Editing a nanobody against a predicted acetyltransferase from Nocardia otitidiscaviarum

Target sequence: MRDDALDVRRLTAEDWKCQREVTFRSIADAPWAFKTTLEQAAARTEQEWRALVESAMSRFVATRDGKPVGSIGTVADPGRSDTLEIVAVWVAAEARGSGTSDRLLHAQLQWVHDNGYRRAVLWARQDNAPMRQLAERHGFAPTGRTRDSPGGNAIPTVEMSRDLS

Starting nanobody, numbered sequentially along the chain: EVQLVESGGGLVQPGGSLRLSCAASGSINPNGLFAWYRQAPGKGRELVAGILNDGVEFYADSVKGRFTISRDNAKNTLYLQMNSLRPEDTAVYYCAFNVHVRKLRKLYSYWGQGTLVTVSS

Predicted complex (target, then binder):
């Protein structure tokens, strides 16, 4: 692919509308992957959206021709102060197969390292082979821990981890 | 209280186009979600497209590139432009306004009566 217009950049609170658009599009694509429903997201205020961006350790967006086509973020791991959890990985259908998720994960992992964190984790559904393969390409390995999917369905997620030291 | 009235349904051949309208009246919460849903006979309702008060749009995969949602906030009217229609688009189309009231942890849903779209040769 010659994706000469693809850009990956970190969001700030001033980008709250971009984060909002990405959130609605990602939930509409895969509602089972999210705790938040479209209706709950619609109820958020501008201040809550700004706070979401500010409370995340880092969020990146991929844009093509000025339109967001992918996203990735991190949140703190409350039990491990040296660790960030990768969350909210999304690539629009029109951008799949273009390396967009690899570029997003690469940028996010670089930020995690540059900001002094020793480890990144993510939770992938057991039936999501593309997400697991993406994580493995970027050095993640299963830890053996599982938890329920955020959308409340029966398919559990598995923790995958990468050291960044 | 919100009332919704759909119009613009009809019979169309495959490959054709239709434009649905939904006139909304009453107290429109700006944090509510306007959307089009559809229901084919014997199936559950499914999301077709939604739009926020600031113009952010989202679509089901089955209609991306063919359908366009829009709204006119001055008229409180929601539109669905349906192009390249296929027989599987045959359904009753519903305009919906959904409000999640966080203090009550309750979803309030308002629906129109529906407008039938039939795509058949």
């Amino acid at each position: 692919m010659r994706d000469d217009a693809l850009d990956v950049r970190r969001l700030t609170a001033e980008d709250w509308k971009c984060q909002r658009e990405v959130t609605f599009r990602s939930i509409a694509d895969a509602p089972w992957a999210f705790k938040t429903t479209l209706e709950q997201a619609a109820a958020r205020t501008e201040q809550e959206w700004r706070a979401l961006v500010e409370s995340a350790m880092s969020r990146f967006v991929a844009t093509r021709d000025g339109k967001p086509v992918g996203s990735i973020g991190t949140v703190a791991d409350p039990g491990r102060s040296d660790t960030l959890e990768i969350v909210a990985v999304w690539v629009a259908a029109e951008a799949r197969g273009s390396g967009t998720s690899d570029r997003l994960l690469h940028a996010q992992l670089q930020w995690v390292h540059d900001n002094g964190y020793r480890r990144a984790v993510l939770w992938a559904r057991q039936d999501n082979a593309p997400m697991r393969q993406l994580a493995e390409r970027h050095g993640f390995a299963p830890t053996g821990r599982t938890r329920d999917s955020p959308g409340g369905n029966a398919i559990p997620t598995v923790e995958m981890s990468r050291d960044l030291s | 209280e919100v009332q919704l009235v759909e119009s613009g349904g009809g019979l169309v051949q495959p490959g054709g186009s239709l434009r649905l309208s939904c006139a909304a009246s009453g107290s429109i919460n700006p944090n509510g979600l306007f959307a089009w849903y559809r229901q084919a006979p014997g199936k559950g309702r499914e999301l077709v497209a939604g739009i926020l008060n600031d113009g952010v749009e989202f679509y089901a995969d089955s209609v991306k590139g063919r359908f366009t949602i829009s709204r006119d906030n001055a008229k409180n009217t929601l539109y669905l432009q349906m192009n390249s229609l296929r027989p599987e688009d045959t359904a009753v189309y519903y305009c919906a306004f959904n409000v999640h009231v966080r203090k009550l942890r309750k979803l309030y849903s308002y629906w129109g009566q529906g407008t039938l779209v039939t795509v058949s040769s």

All structures and binding effects described here are predicted by computer, not measured in a laboratory.

Problem: The first candidate has asparagine in place of Leu33 in CDR1 and isoleucine in place of Leu107 in CDR3. Both leucines touch target Glu39, and Leu33 also meets target Leu38. How does it compare with the starting design?

Solution: Predicted affinity falls sharply, so the starting design remains the incumbent, the best so far. No reliable binding pose emerges. Polar asparagine may suit the hydrophobic Leu38 poorly, but the two edits cannot be separated.

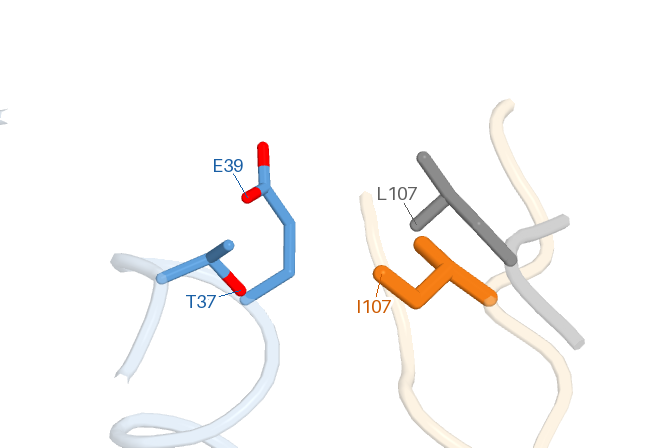
Isoleucine in place of Leu107, overlaid on the earlier pose near target Thr37 and Glu39, with the old side chain gray, the new orange and target residues blue. These views use one predicted model apiece and draw its polar contacts as dashes; a bond that most other predictions lack is treated as absent in the text.

Problem: Val101 in CDR3 makes no steady contact with the target. What does proline in place of Val101 do?

Solution: The edit is predicted to be tolerated, and the incumbent stays. Proline makes no steady contact either. Binder Tyr37 gains a hydrogen bond to target Glu39, perhaps offsetting the packing that binder His100 and Arg102 lose.

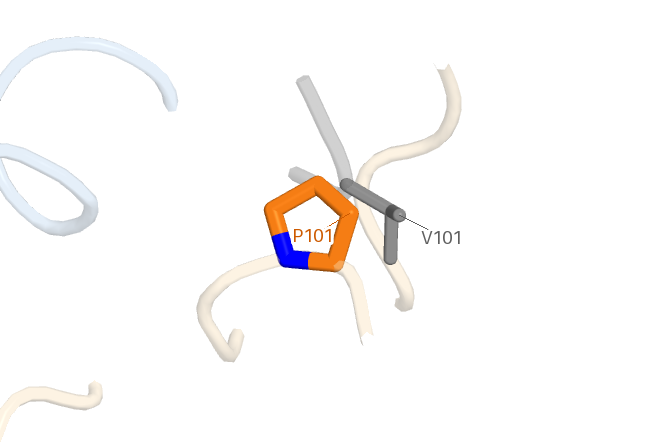
Proline in place of Val101, with no target residue close enough to draw.

Problem: Tyr59 in CDR2 only grazes target Ala28 and Asp29. What follows from lysine in place of Tyr59?

Solution: Predicted affinity falls, and the edit is dropped. The binder can no longer be placed with confidence. Such light contacts do not explain the loss, though the ring may support the binder's own structure.

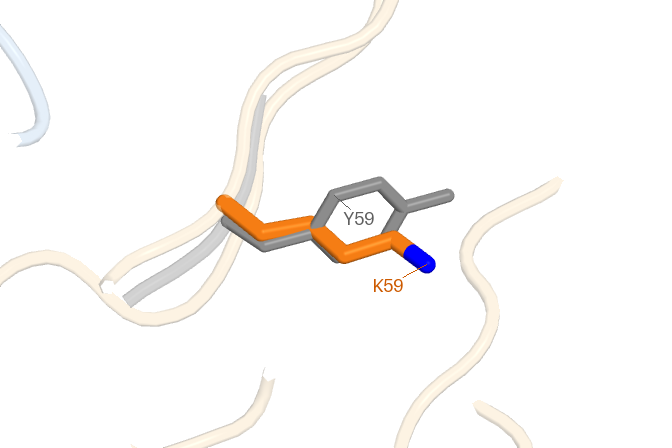
Lysine in place of Tyr59, with no target residue in drawing range.

Problem: Two CDR3 edits put phenylalanine in place of Asn98, which lies against target Glu39, and asparagine in place of Lys103, which has no steady target partner. How does this candidate fare?

Solution: Predicted affinity rises, and both edits enter the incumbent. Phe98 touches target Leu38 as well as Glu39, while Asn103 stays unengaged. Binder Leu33, Leu47 and Leu107 gain contacts with target Phe24, Leu38 and Ala43 respectively, although binder His100 and Arg102 lose packing. Broader hydrophobic contact is a plausible reason, but neither edit is tested alone.

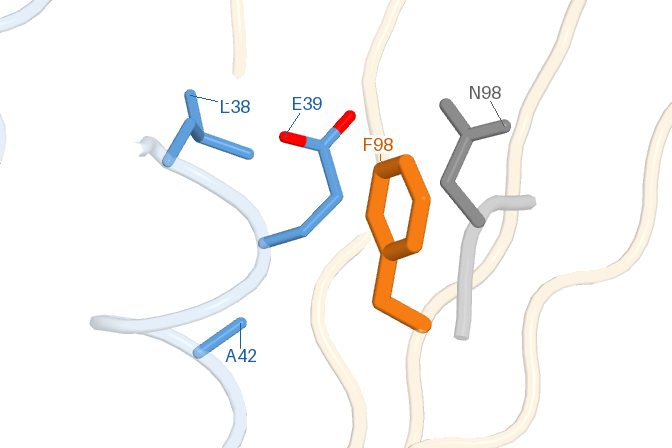
Phenylalanine in place of Asn98, beside target Leu38, Glu39 and Ala42.

Problem: Leu52 in CDR2 rests against target Arg20 and Phe24. What is the effect of arginine in place of Leu52?

Solution: It is predicted to be severely damaging, so Leu52 stays. No dependable pose is found. Arginine probably spoils a nonpolar contact with Phe24 while bringing positive charge up against the positive Arg20.

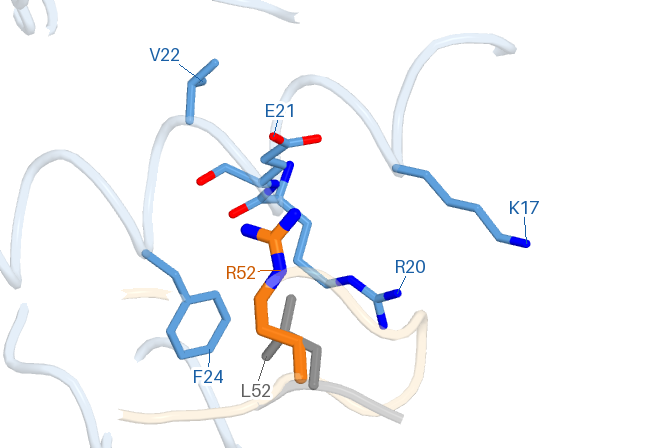
Arginine in place of Leu52, overlaid on the earlier pose near target Arg20, Glu21 and Phe24.

Problem: Asn53 in CDR2 brushes target Arg20. What happens with glutamate in place of Asn53?

Solution: The edit is predicted to be advantageous and is carried forward. Glu53 forms a salt bridge with Arg20, which neutral asparagine cannot do. That pairing likely accounts for the gain, even though binder Phe98 loses its contacts with target Leu38 and Glu39.

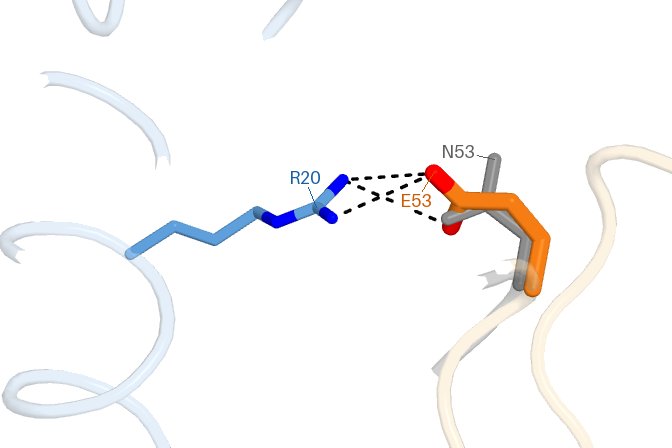
Glutamate in place of Asn53, beside target Arg20.

Problem: This candidate has valine in place of Leu33, which now touches target Phe24, and proline in place of Val101, still without a steady contact. Where does it stand?

Solution: Predicted affinity is about unchanged, and neither edit is kept. Val33 still reaches Phe24, Pro101 stays unengaged, and binder Phe98 regains target Leu38. A smaller hydrophobic side chain seems adequate at position 33.

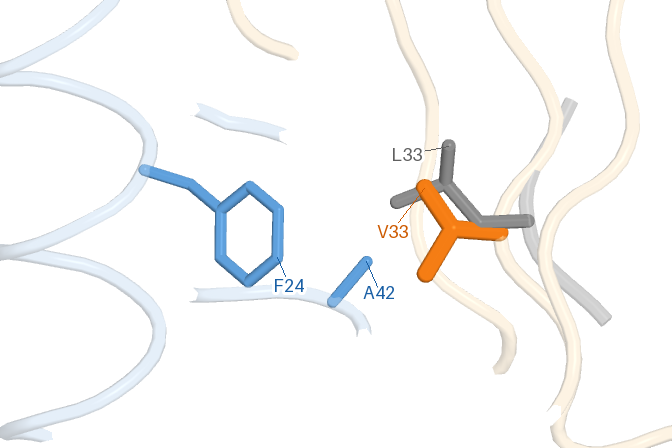
Valine in place of Leu33, near target Phe24 and Ala42.

Problem: Val56 in CDR2 lies against target Glu21, while Tyr108 in CDR3 has no lasting target contact. What comes of isoleucine in place of Val56 with glutamate in place of Tyr108?

Solution: Predicted affinity falls, and the incumbent holds. Ile56 still touches Glu21 and Glu108 finds no partner, so the contacts neither explain the loss nor show which edit causes it.

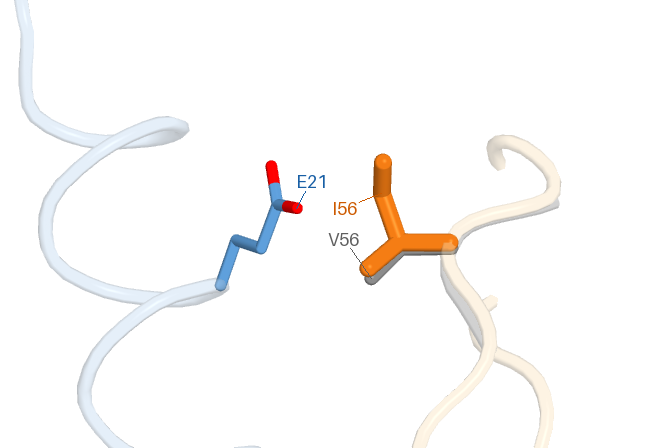
Isoleucine in place of Val56, beside target Glu21.

Problem: Phe58 in CDR2 sits among target Phe24, Arg25, Ala28 and Leu38, and Arg105 in CDR3 forms a salt bridge with target Glu48. What about proline in place of Phe58 and histidine in place of Arg105?

Solution: The pair is predicted to be very damaging and is discarded. The complex has no trustworthy pose. Proline removes a broad aromatic surface and constrains the backbone, while mostly neutral histidine is a poor partner for glutamate. Either could contribute.

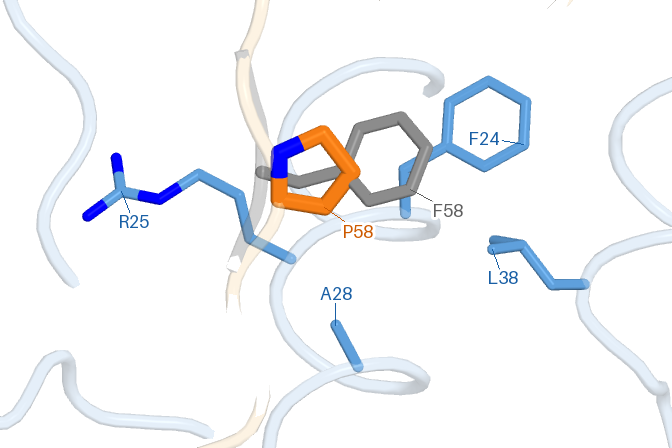
Proline in place of Phe58, with target Phe24, Arg25, Ala28 and Leu38.

Problem: Within CDR2, a candidate has glycine in place of Val56, the neighbor of target Glu21, and lysine in place of Tyr59, which skims target Ala28 and Asp29. What is the result?

Solution: Predicted affinity falls steeply, and both edits are dropped. No clear pose remains. Lys59 has already been unfavorable alone, and glycine may add to the cost by removing a side chain and loosening the loop.

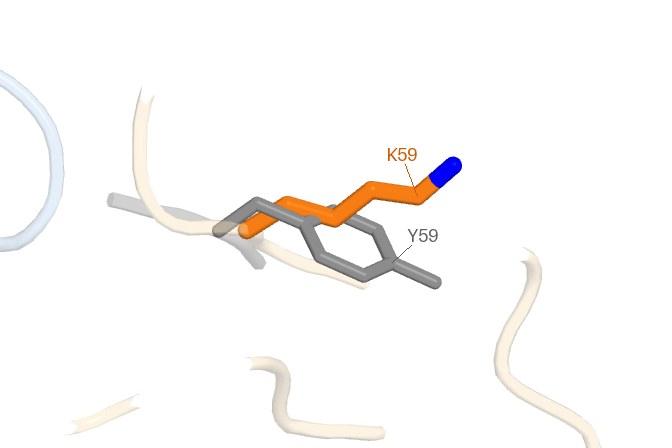
Lysine in place of Tyr59, with no target residue near enough to show.

Problem: Binder Phe58 contacts target Phe24, Arg25, Ala28 and Leu38. His100 in CDR3 hydrogen-bonds to the backbone of target Ala43 and touches Thr45. How does arginine in place of Phe58 fare with phenylalanine in place of His100?

Solution: A large fall in predicted affinity leaves the incumbent standing. The binder's placement becomes uncertain. Arginine puts charge into a largely nonpolar patch beside target Arg25, and phenylalanine's side chain cannot hydrogen-bond as histidine's can, so both are suspects.

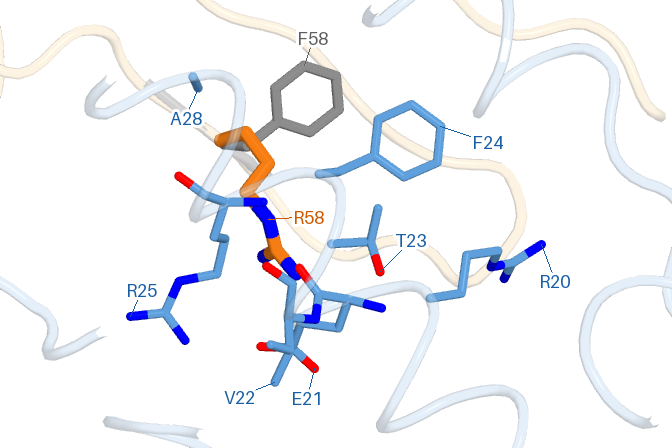
Arginine in place of Phe58, overlaid on the earlier pose near target Phe24, Arg25 and Ala28.

Problem: Glu53 and Asp54 in CDR2 each form a salt bridge with target Arg20. What do glycine in place of Glu53 and leucine in place of Asp54 do?

Solution: Together they are predicted to be highly damaging, and both acids stay. No reliable pose is obtained, probably because Arg20 is left without its negatively charged partners.

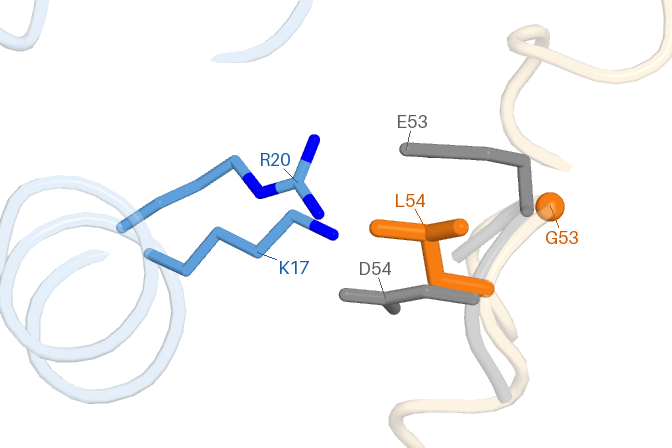
Glycine in place of Glu53 and leucine in place of Asp54, overlaid on the earlier pose near target Lys17 and Arg20.

Problem: CDR3 receives proline in place of Val99, which has no steady contact, and glutamine in place of His100, which meets target Thr45 and the backbone of Ala43. How does the prediction respond?

Solution: Predicted affinity rises, making this candidate the incumbent. The pose shifts, and Pro99 grazes target Ala42 and Ala43. Gln100 hydrogen-bonds to the backbone of target Arg44 and lies against that residue and Thr45. Binder Val101 gains a backbone-to-backbone hydrogen bond with Ala43, and binder Phe98 returns to target Leu38 and Glu39. In exchange, binder Arg105 loses its salt bridge and Leu107 leaves the two alanines. Proline may set the loop in a shape suited to backbone pairing, but the credit belongs to the edits jointly.

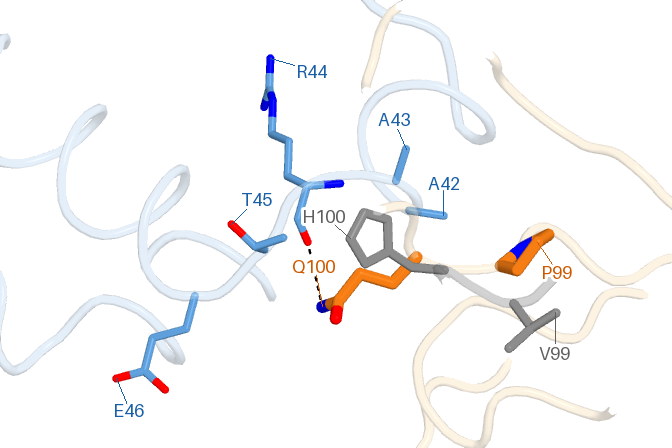
Proline in place of Val99 and glutamine in place of His100, alongside target Ala42 through Glu46.

Problem: Leu107 in CDR3 now rests on target Gln40. Does valine in place of Leu107 matter?

Solution: The edit is predicted to be tolerated, but is not kept. Val107 touches target Glu39 and Gln40, and binder Leu104 picks up target Arg44. Added contacts need not raise predicted affinity.

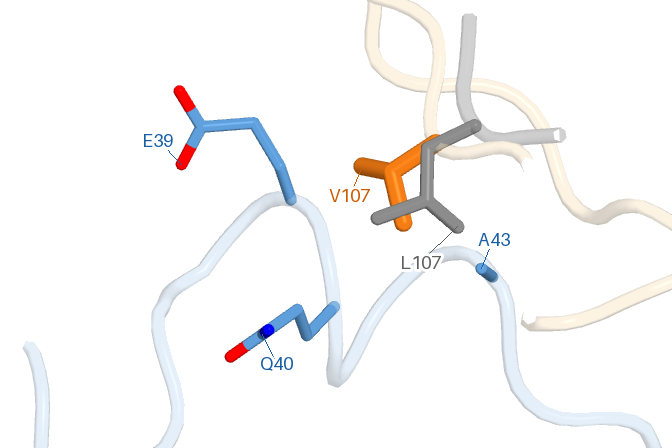
Valine in place of Leu107, near target Glu39, Gln40 and Ala43.

Problem: Binder Phe58 now meets target Phe24, Ala28 and Leu38, and binder Pro99 lightly touches target Ala42 and Ala43. What follows from methionine in place of Phe58 and phenylalanine in place of Pro99?

Solution: Predicted affinity falls sharply, so the incumbent remains. Met58 keeps the same neighbors, while Phe99 makes no steady contact. Binder Leu33 loses target Phe24, binder Phe98 loses target Leu38, and the hydrogen bond from binder Gln100 moves from target Arg44 to Ala43. Binder Arg105 does regain its salt bridge. Flexible methionine may fill the patch less well than a ring, or CDR3 may need its proline.

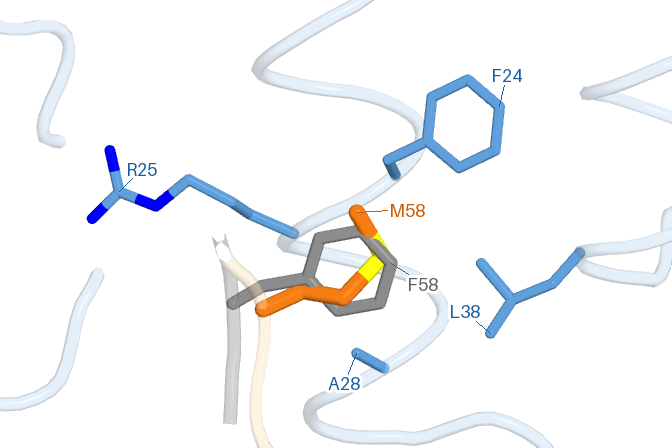
Methionine in place of Phe58, among target Phe24, Arg25, Ala28 and Leu38.

Problem: In the incumbent, Asp54 of CDR2 makes only glancing contact with target Lys17 and Arg20. What does tryptophan in place of Asp54 bring?

Solution: It is predicted to be severely damaging, and Asp54 stays. No convincing pose survives. A small acid probably complements these positive residues even without close contact, whereas tryptophan removes the charge and adds bulk.

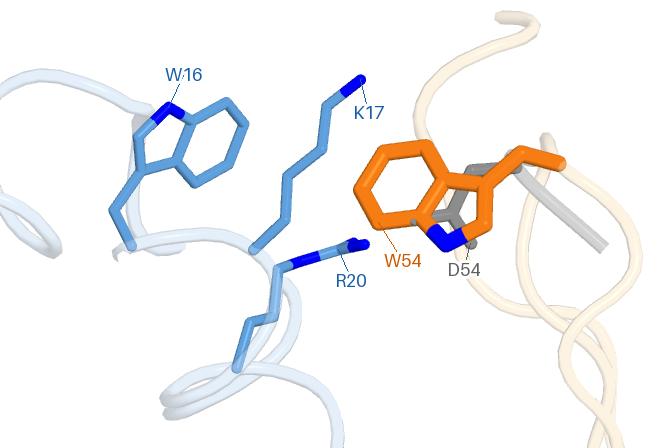
Tryptophan in place of Asp54, near target Trp16, Lys17 and Arg20.

Problem: In CDR1, Gly32 brushes target Arg20 and Ala42, and Leu33 lies against target Phe24 and Leu38. How does tyrosine in place of Gly32 fare with glutamate in place of Leu33?

Solution: Predicted affinity falls greatly, and neither edit is retained. The pose is unresolved. Tyrosine may crowd a tight space, and glutamate would bury charge against hydrophobic residues, though their separate effects are unknown.

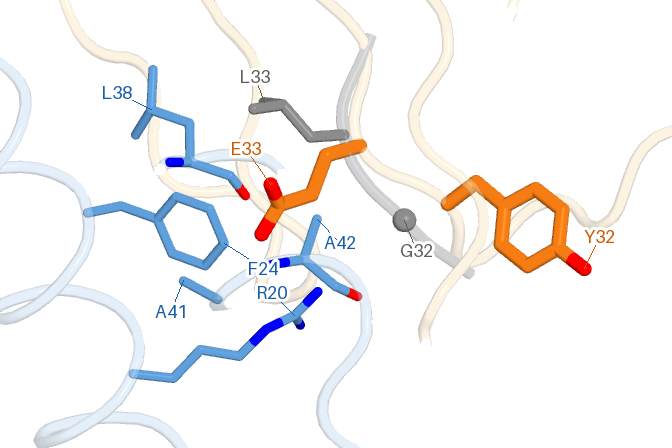
Tyrosine in place of Gly32 and glutamate in place of Leu33, overlaid on the earlier pose near target Arg20, Phe24, Leu38 and Ala42.

Problem: Binder Pro99 skims target Ala42 and Ala43, while binder Gln100 touches target Thr45 and hydrogen-bonds to the backbone of Arg44. What happens with isoleucine in place of Pro99 and lysine in place of Gln100?

Solution: The pair is predicted to be damaging and is set aside. In a shifted pose, Lys100 keeps the hydrogen bond but approaches the like charge of target Arg20. Ile99 has no steady contact, and binder Val101 loses its backbone bond to Ala43. Repulsion, a reshaped loop or both may be responsible.

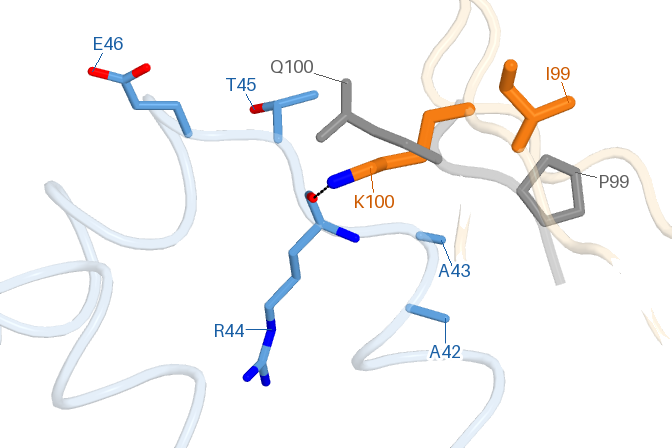
Isoleucine in place of Pro99 and lysine in place of Gln100, alongside target Ala42 through Glu46.

The best design carries Glu53, Phe98, Pro99, Gln100 and Asn103. Its predicted affinity is far above that of the starting nanobody, and its interface is modelled with confidence.

Final sequence: EVQLVESGGGLVQPGGSLRLSCAASGSINPNGLFAWYRQAPGKGRELVAGILEDGVEFYADSVKGRFTISRDNAKNTLYLQMNSLRPEDTAVYYCAFFPQVRNLRKLYSYWGQGTLVTVSS

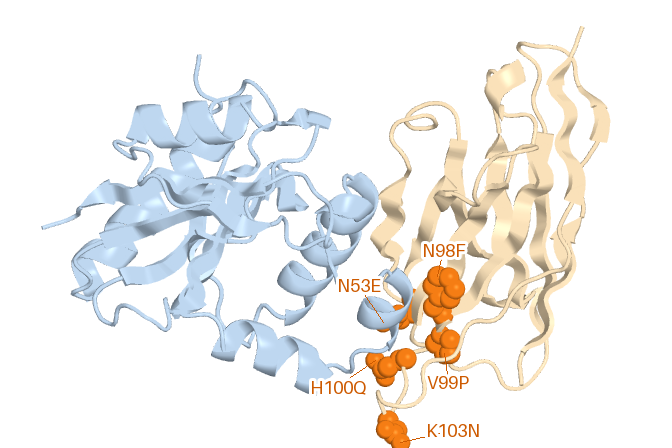
The whole final complex, with the target pale blue, the binder pale orange and side chains that differ from the start as orange spheres.

Against this target, the predictions favor hydrophobic cover over Phe24, Ala28 and Leu38, supplied by binder Leu33, Leu47, Leu52, Phe58 and Phe98. They favor acids at binder positions 53 and 54, near target Arg20. They also favor a CDR3 that hydrogen-bonds to the target backbone at Ala43 and Arg44, as the loop containing Pro99, Gln100 and Val101 does. Valine appears acceptable at binder positions 33 and 107.

The edits that lower predicted affinity on their own are arginine at binder position 52, tryptophan at 54 and lysine at 59. Less directly, paired edits argue against polar residues at 33, bulk at 32, positive charge at 100, and replacing Val56, Pro99 or, above all, the aromatic Phe58.